The binder covers a patch on the DNA-binding protein Tfx from Methanothrix where helical segments and a loop come together. Phenylalanine, leucine and valine side chains give the patch a hydrophobic middle, with acidic and basic residues around it.

Target sequence: MTGRPLSRSSFLTERQVQVLKMRIAGCSQEEIARQLGTTRANVAILEKRARQNIERARTTVQIWKEIQAPVAVVLPAGTDLFEIPARIFQEADARGVRIPLTSVDLVVQLREKAPHLFHKRVLERSTEVRVTLQGEVLVN

The starting design is a minibinder of 70 residues: QSLEELQQMLKELDEKYFKILDPFFDPDDEDYGSAVAGMTPEEKSQALRRIFRTYYRERRAIEEAIRRAQ

Here is the predicted structure of the unmutated complex.
Amino acid sequence: MTGRPLSRSSFLTERQVQVLKMRIAGCSQEEIARQLGTTRANVAILEKRARQNIERARTTVQIWKEIQAPVAVVLPAGTDLFEIPARIFQEADARGVRIPLTSVDLVVQLREKAPHLFHKRVLERSTEVRVTLQGEVLVN
Amino acid sequence: QSLEELQQMLKELDEKYFKILDPFFDPDDEDYGSAVAGMTPEEKSQALRRIFRTYYRERRAIEEAIRRAQ
Repeated sequence: MTGRPLSRSSFLTERQVQVLKMRIAGCSQEEIARQLGTTRANVAILEKRARQNIERARTTVQIWKEIQAPVAVVLPAGTDLFEIPARIFQEADARGVRIPLTSVDLVVQLREKAPHLFHKRVLERSTEVRVTLQGEVLVN
Repeated sequence: QSLEELQQMLKELDEKYFKILDPFFDPDDEDYGSAVAGMTPEEKSQALRRIFRTYYRERRAIEEAIRRAQ
């Protein structure tokens, strides 16, 4: 089943969707240009704009998740990784929110999602950490 | 156990686990021959979870003793 106009409910135009599908299928921009009756330069512009629209949509969803996250803590530079869960649970308690994460979940997610923020076990810079009700740790 | 002794135990616990965790914290500086360097991402995640689980269990016991001593 194909041809449904998802572009009417998204930031991607139908032409941009066509270009992305052909790129995923392995077509070169030149091949796509031949198939669509246009130039390779125009296909390059369409693909660039399509990928920019995808990135803007991804960022929009991320911002919405951050707005909805009921727990947010600003952790100063020098904060010890081992202490971060206590700071997060203190904030959750202050807001009357239960988060579905253990201390282990929190430290593992932080190390996996943002290892560059730490020197060994301490934060290199002031960092905002948010936790959603679904247990997703968000780092800026 | 005095409050000062309990606080020293917590410091020593942190130092012990810092040494155990050190090879996991710097993926770009891995030495060849390191056991961590040969792990898949899933193996690293599992190992980290086991280490942190043990750490927080031991830490919780010391923290409870500290609360009782206050």

Binder helix 1 lies along target F82, K120 and R121, while helix 3 spans target L81 to E83 and the helix bearing V104, V107 and V108. Each round makes one or more replacements in the parent, the best binder so far, and compares the result with it. All structures and binding changes here are computed predictions, not observations.

## Round 1: position 56

Y to F at position 56 is predicted to reduce affinity sharply. In the parent, this helix 3 tyrosine rests against target S103 and V107 and hydrogen bonds to the backbone of target F82. Phenylalanine keeps the ring but lacks the hydroxyl, and the model finds no reliable binding arrangement. The hydrogen bond may therefore help fix the binder in place. The parent stays.

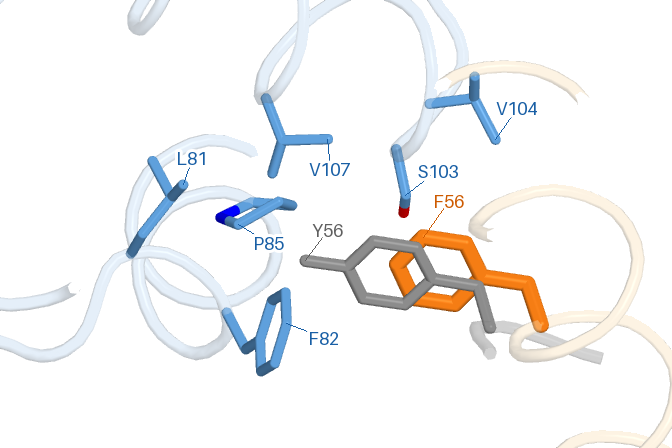
Y to F at position 56 near target F82, S103 and V107, with the old side chain gray, the new one orange and target residues blue. Only one of the repeated predictions is pictured each time, with dashes for its possible hydrogen bonds; the text follows the consensus of the predictions, so the two can differ.

## Round 2: positions 18, 43 and 68

This round combines F to W at position 18, E to Q at position 43 and R to A at position 68, giving a binder predicted to be tighter than the parent. On helix 1, W18 keeps the phenylalanine's contacts with target K120 and R121 and also reaches F82. Positions 43 and 68, on helix 3, have no lasting target contact before or after. A backbone hydrogen bond appears between binder F24 and target R111, while one between binder D14 and target R121 disappears.

The larger ring is a plausible contributor, but this round cannot divide the credit. All three replacements pass into the new parent.

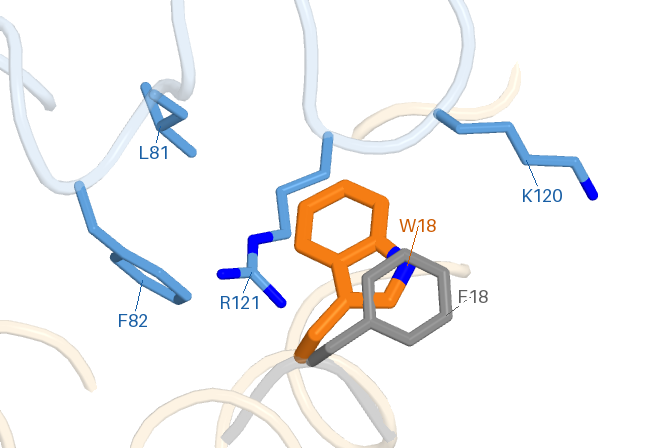
F to W at position 18, with target L81, F82, K120 and R121.

## Round 3: position 53

With R to M at position 53, the binder is expected to hold the target more loosely. The helix 3 arginine only grazes target V104, whereas methionine packs against it. However, binder D14 loses contact with target F82, and the bond between binder F24 and target R111 goes. A new hydrophobic contact may not repay disturbances elsewhere, and the parent is kept.

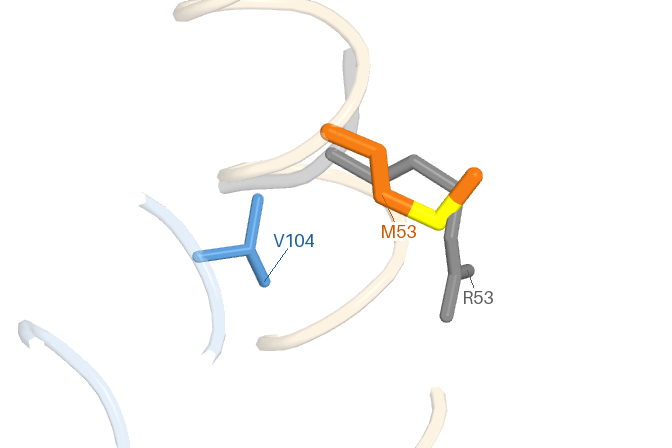
R to M at position 53, beside target V104.

## Round 4: position 59

R to K at position 59 likely disfavors complex formation in the model. From helix 3, arginine forms a salt bridge with target E83 and a hydrogen bond to the F82 backbone. Lysine keeps only the salt bridge, suggesting that charge alone cannot substitute for arginine's longer reach and branched hydrogen-bonding tip. Binder D14 also trades its contact with target F82 for a backbone hydrogen bond with R121, and binder F24 and S45 lose their bonds to target R111 and E112. Arginine stays.

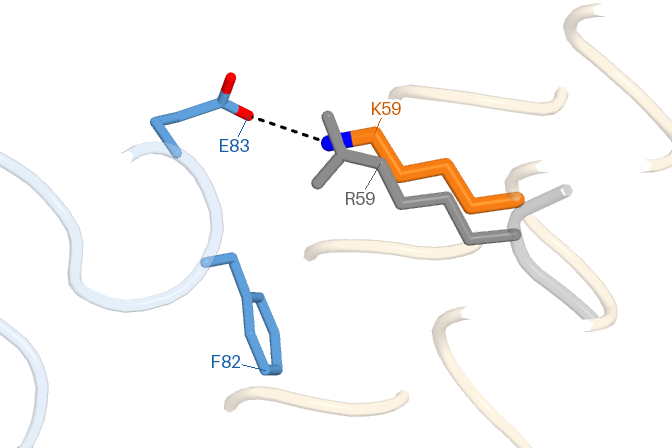
R to K at position 59, with target F82 and E83.

## Round 5: position 25

F to Y at position 25 is a predicted affinity-enhancing change. The helix 1 phenylalanine touches target L81, R111 and F118, while tyrosine touches only R111, and the bond between binder F24 and target R111 is lost. These contacts do not explain the gain, although a hydroxyl-bearing ring may suit the polar edge of the patch. Y25 is carried forward.

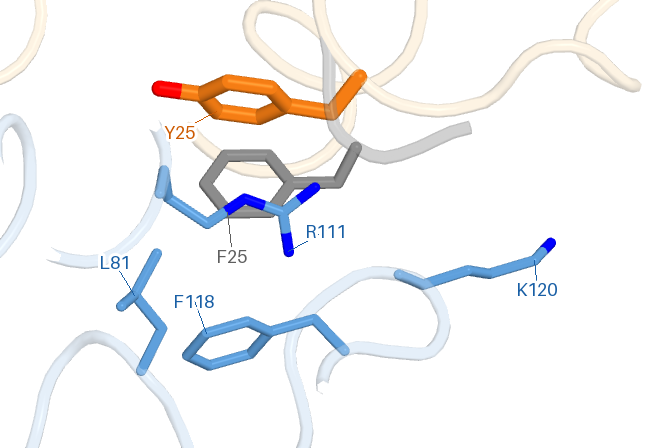
F to Y at position 25, among target L81, R111, F118 and K120.

## Round 6: position 53

The replacement under evaluation is R to H at position 53, and the result is predicted to bind about as tightly as the parent. Histidine, like arginine, just brushes target V104. Arginine's length and charge seem to contribute little here, and the parent remains unchanged.

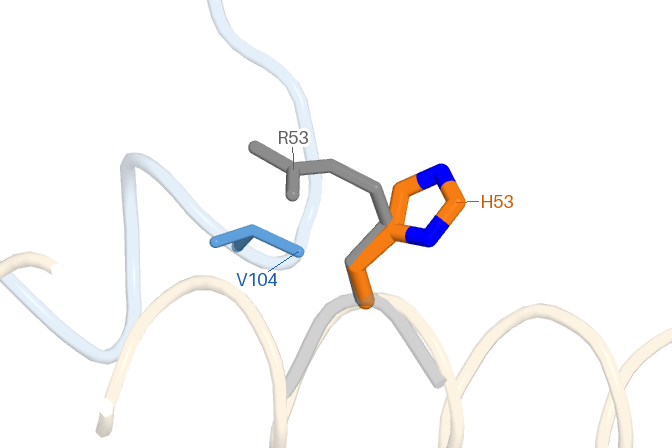
R to H at position 53, beside target V104.

## Round 7: positions 14, 17 and 26

With D to P at position 14, Y to Q at position 17 and D to L at position 26, modelled binding is looser. P14 still touches target F82 and removes a negative charge near target D80 and E83, but proline tends to disrupt a helix such as helix 1. Nearby Q17 skims target F82, as the tyrosine does. In the binder's loop, L26 gives up the aspartate's packing and salt bridge with target K120. Binder W18 also loses target F82.

Either helix strain or the missing salt bridge could outweigh the relief from charge repulsion. None of these replacements is kept.

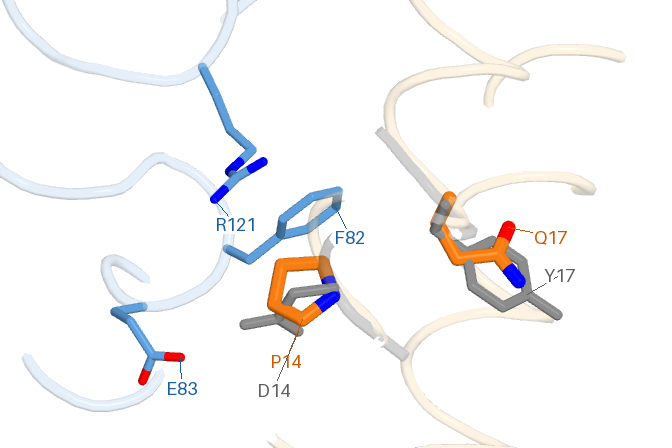
D to P at position 14 and Y to Q at position 17, with target F82, E83 and R121.

## Round 8: position 18

W to F at position 18 is predicted to strongly disfavor complex formation. In this parent, tryptophan spans target L81, F82, K120 and R121. Phenylalanine retains F82 and R121 and picks up D80, but loses L81 and K120. This isolated reversal supports a role for tryptophan in the round 2 gain, probably because its broad ring bridges the hydrophobic middle and the target's loop. W18 stays.

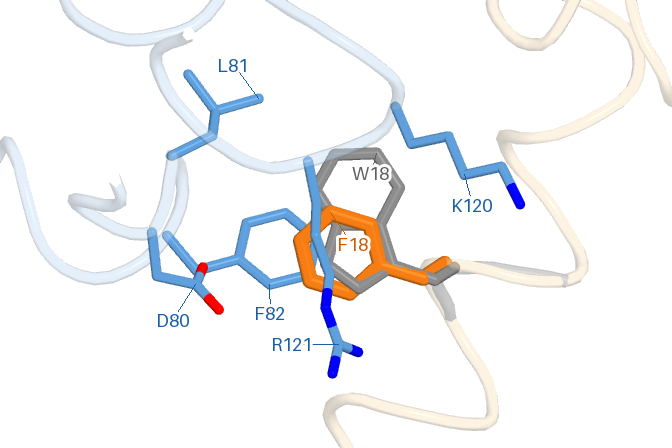
W to F at position 18, with target D80, L81, F82, K120 and R121.

## Round 9: position 25

Y to W at position 25 lowers predicted affinity. Both rings lie against target R111, so the extra bulk brings no new partner, and binder F52 loses its contact with target L81. Tryptophan may be too large to sit here without unsettling nearby packing. The parent keeps tyrosine.

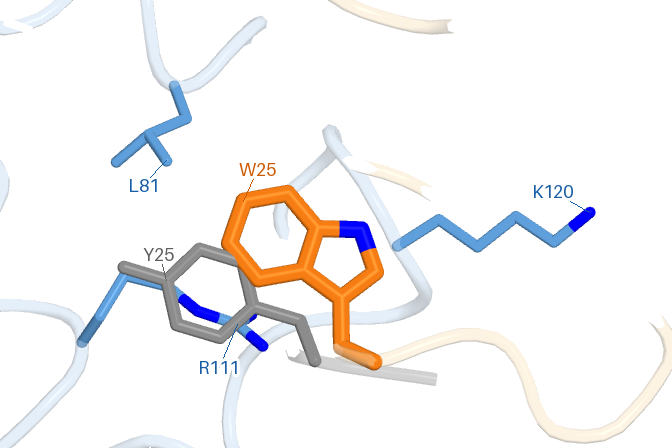
Y to W at position 25, with target L81, R111 and K120.

## Round 10: position 25

Y to H at position 25 yields a binder predicted to be much looser than the parent. Histidine leaves target R111 for K120, and binder D26 loses its salt bridge to that lysine. Binder D14 also loses target F82, though the bond between binder F24 and target R111 returns. The smaller, more polar ring appears to be a poor substitute against R111, and it is dropped.

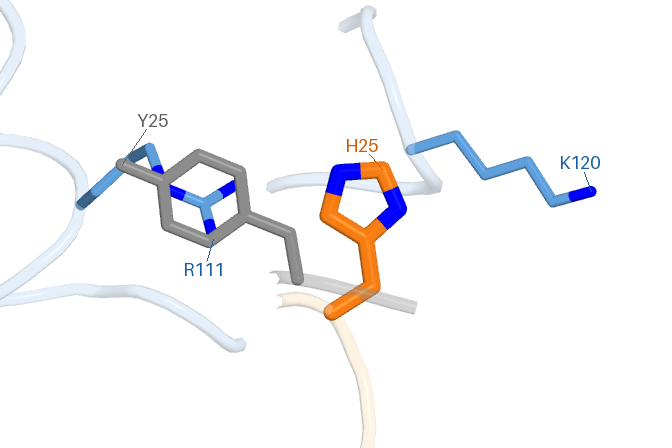
Y to H at position 25, with target R111 and K120.

## Round 11: position 59

With V in place of R at position 59, the binder is expected to bind more weakly. Short, nonpolar valine makes neither the hydrogen bond to target F82 nor the salt bridge to E83, and has no stable target contact. Binder D14 no longer sits close to the like charge of target E83, but that apparently does not compensate. R59 is retained.

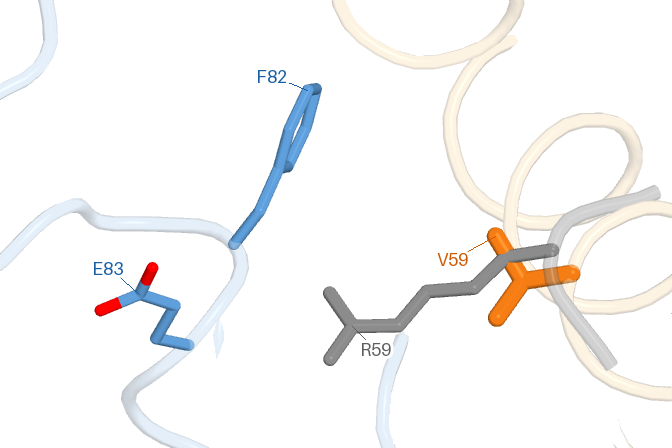
R to V at position 59, with target F82 and E83.

## Round 12: positions 10, 40 and 52

Together, L to A at position 10, T to S at position 40 and F to L at position 52 weigh heavily against the complex in the prediction. Position 10, on helix 1, and position 40, in a loop, have no persistent target contact in either form. On helix 3, F52 covers target L81, F82, V104, V107 and V108, and leucine loses L81 and V108. Binder D14 moves away from target F82 and E83, and binder W18 loses target K120.

An underfilled hydrophobic center is a likely cause, though the other replacements could affect the binder's fold. The parent stands.

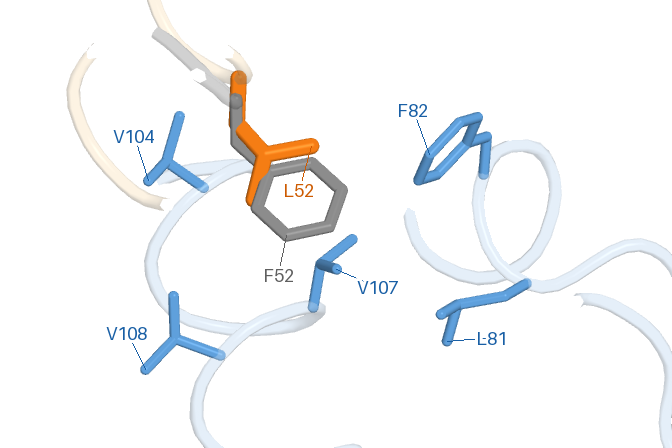
F to L at position 52, with target L81, F82, V104, V107 and V108.

## Round 13: positions 21, 56 and 59

The combination of L to I at position 21, Y to Q at position 56 and R to D at position 59 greatly reduces predicted affinity. On helix 1, I21 loses the leucine's contact with target F82. Q56 gives up the tyrosine's packing and hydrogen bond and only grazes target V104. D59 loses both of arginine's interactions and puts a negative charge where a positive one suits target E83. The binder shifts on the target, and binder F52 loses target L81.

So many supports around target F82 go at once that no single replacement can be blamed. All are discarded.

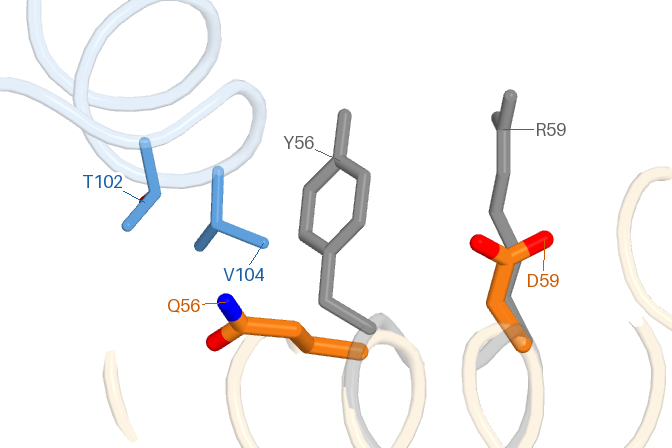
Y to Q at position 56 and R to D at position 59, with target T102 and V104 and the old binder superimposed on the new pose.

## Round 14: position 55

Y to E at position 55 produces a far looser binder than the parent, according to the model. The helix 3 tyrosine packs against target F82, whereas the glutamate variant cannot be placed with confidence. Swapping an aromatic ring for a negative charge probably suits neither F82 nor its acidic neighbors. Y55 stays.

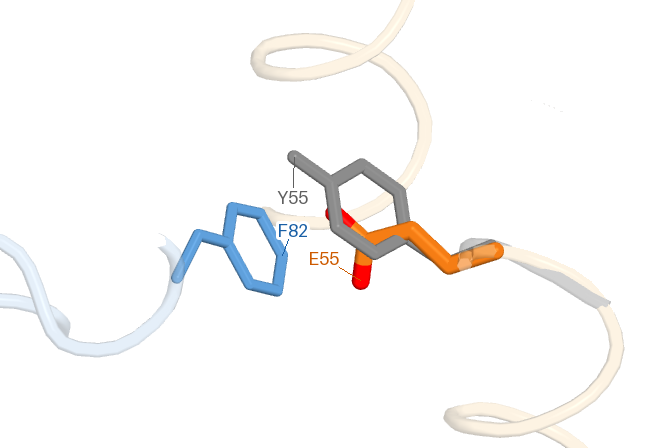
Y to E at position 55 near target F82, with the variant superimposed on the parent's pose.

## Round 15: position 56

With Y to G at position 56, predicted binding is much weaker, and no dependable complex emerges. Glycine offers nothing to pack against target S103 and V107 or to bond with the F82 backbone, and its flexibility may also loosen helix 3. The parent is unchanged.

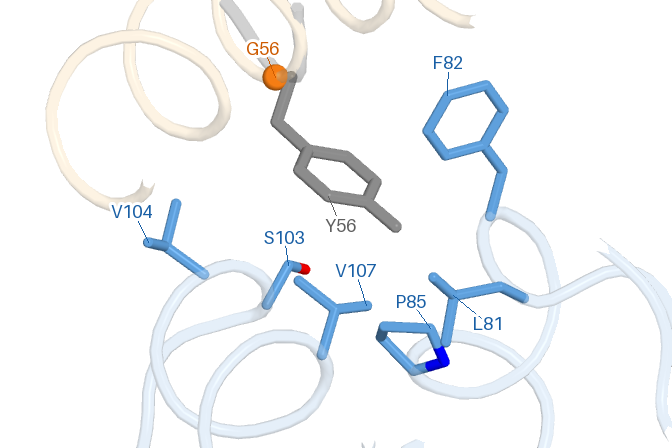
Y to G at position 56 near target F82, S103 and V107, with the variant superimposed on the parent's pose.

## Round 16: positions 14, 25 and 52

D to N at position 14, Y to F at position 25 and F to M at position 52 are together predicted to disfavor binding. N14 removes the repulsion with target D80 and E83 but loses contact with F82. F25 spreads beyond target R111 to L81, F82, K120 and R121, while M52, like leucine earlier, loses target L81 and V108. Binder Y56 gains packing on target F82, and binder W18 loses target F82 and K120.

The wider reach of F25 may come at the expense of W18, but the individual effects cannot be separated. The parent is kept.

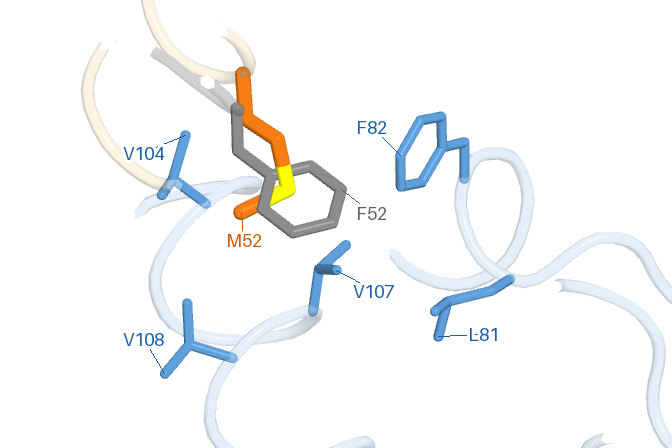
F to M at position 52, with target L81, F82, V104, V107 and V108.

## Round 17: position 56

Y to K at position 56 causes a large drop in predicted affinity, with no trustworthy placement on the target. Lysine can donate hydrogen bonds, but it is flexible and charged. Alongside phenylalanine and glycine, it suggests that this site needs both a ring against target S103 and V107 and a hydroxyl held toward the F82 backbone. Tyrosine stays.

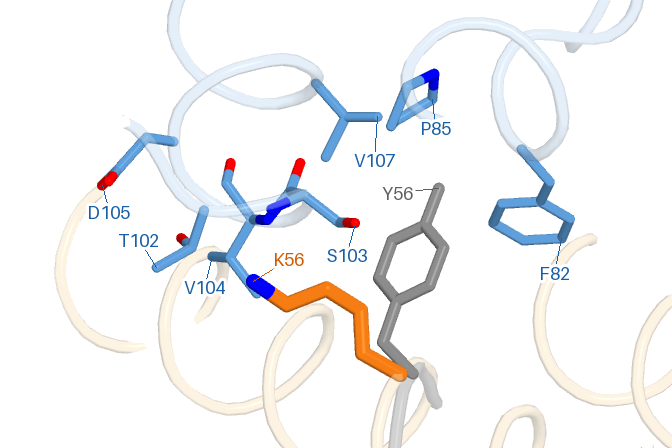
Y to K at position 56 near target F82, S103, D105 and V107, with the variant superimposed on the parent's pose.

## Round 18: position 29

D to N at position 29 gives a predicted tighter binder than the parent. Neither residue at this loop position keeps contact with the target, so the interface offers no direct explanation. Removing a charge from an acidic stretch of the binder might help the loop settle. N29 joins the parent.

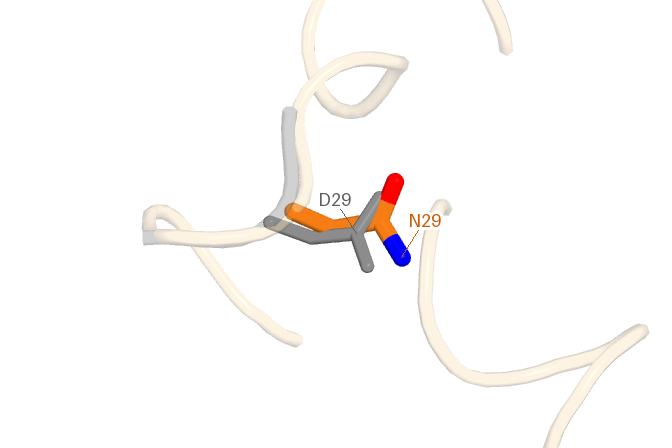
D to N at position 29, with no target residue close enough to be drawn.

## Round 19: position 53

With R to G at position 53, the binder is expected to bind much like the parent. Glycine, like arginine, makes only marginal contact with target V104. As with histidine, little seems to depend on the arginine side chain, though methionine shows that not every replacement is harmless. The parent remains.

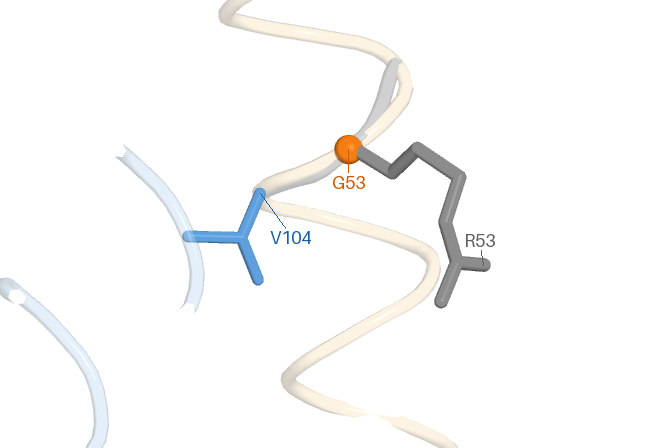
R to G at position 53, beside target V104.

## What the target asks of a binder

The best design comes from round 18 and carries W18, Y25, N29, Q43 and A68. It is predicted to bind far better than the starting design, and its interface is modelled with confidence.

Final sequence: QSLEELQQMLKELDEKYWKILDPFYDPDNEDYGSAVAGMTPEQKSQALRRIFRTYYRERRAIEEAIRAAQ

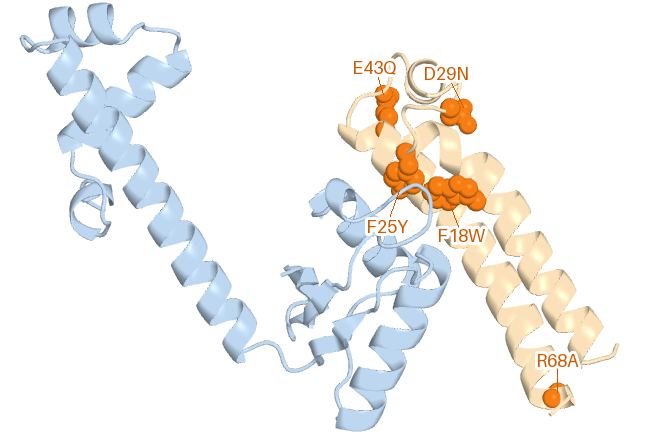
The whole final complex, with the target pale blue, the binder pale orange and side chains that differ from the start shown as orange spheres.

The predictions favor aromatic side chains gathered around target F82 and the neighboring valines. Binder F52 covers the hydrophobic center, L21 and Y55 lie against F82, and W18 links F82 to the K120 and R121 loop. Tyrosine is preferred at position 56, for both its packing and its backbone hydrogen bond, and at position 25, against target R111.

Around this center, they favor arginine at position 59, whose hydrogen bond to the F82 backbone persists in the final model even though its salt bridge does not. Binder D26 pairs with target K120 and binder R49 with target D105, although neither is tested alone. Away from the contacts, neutral asparagine is preferred to aspartate at position 29.

The predictions argue against smaller side chains at position 18, probably also at 52, against an acid at 55, and against giving up Y56 or R59. Extra bulk at position 25 and extra hydrophobic contact at position 53 both fare worse, so a new contact is worth judging by what it does to the rest of the interface.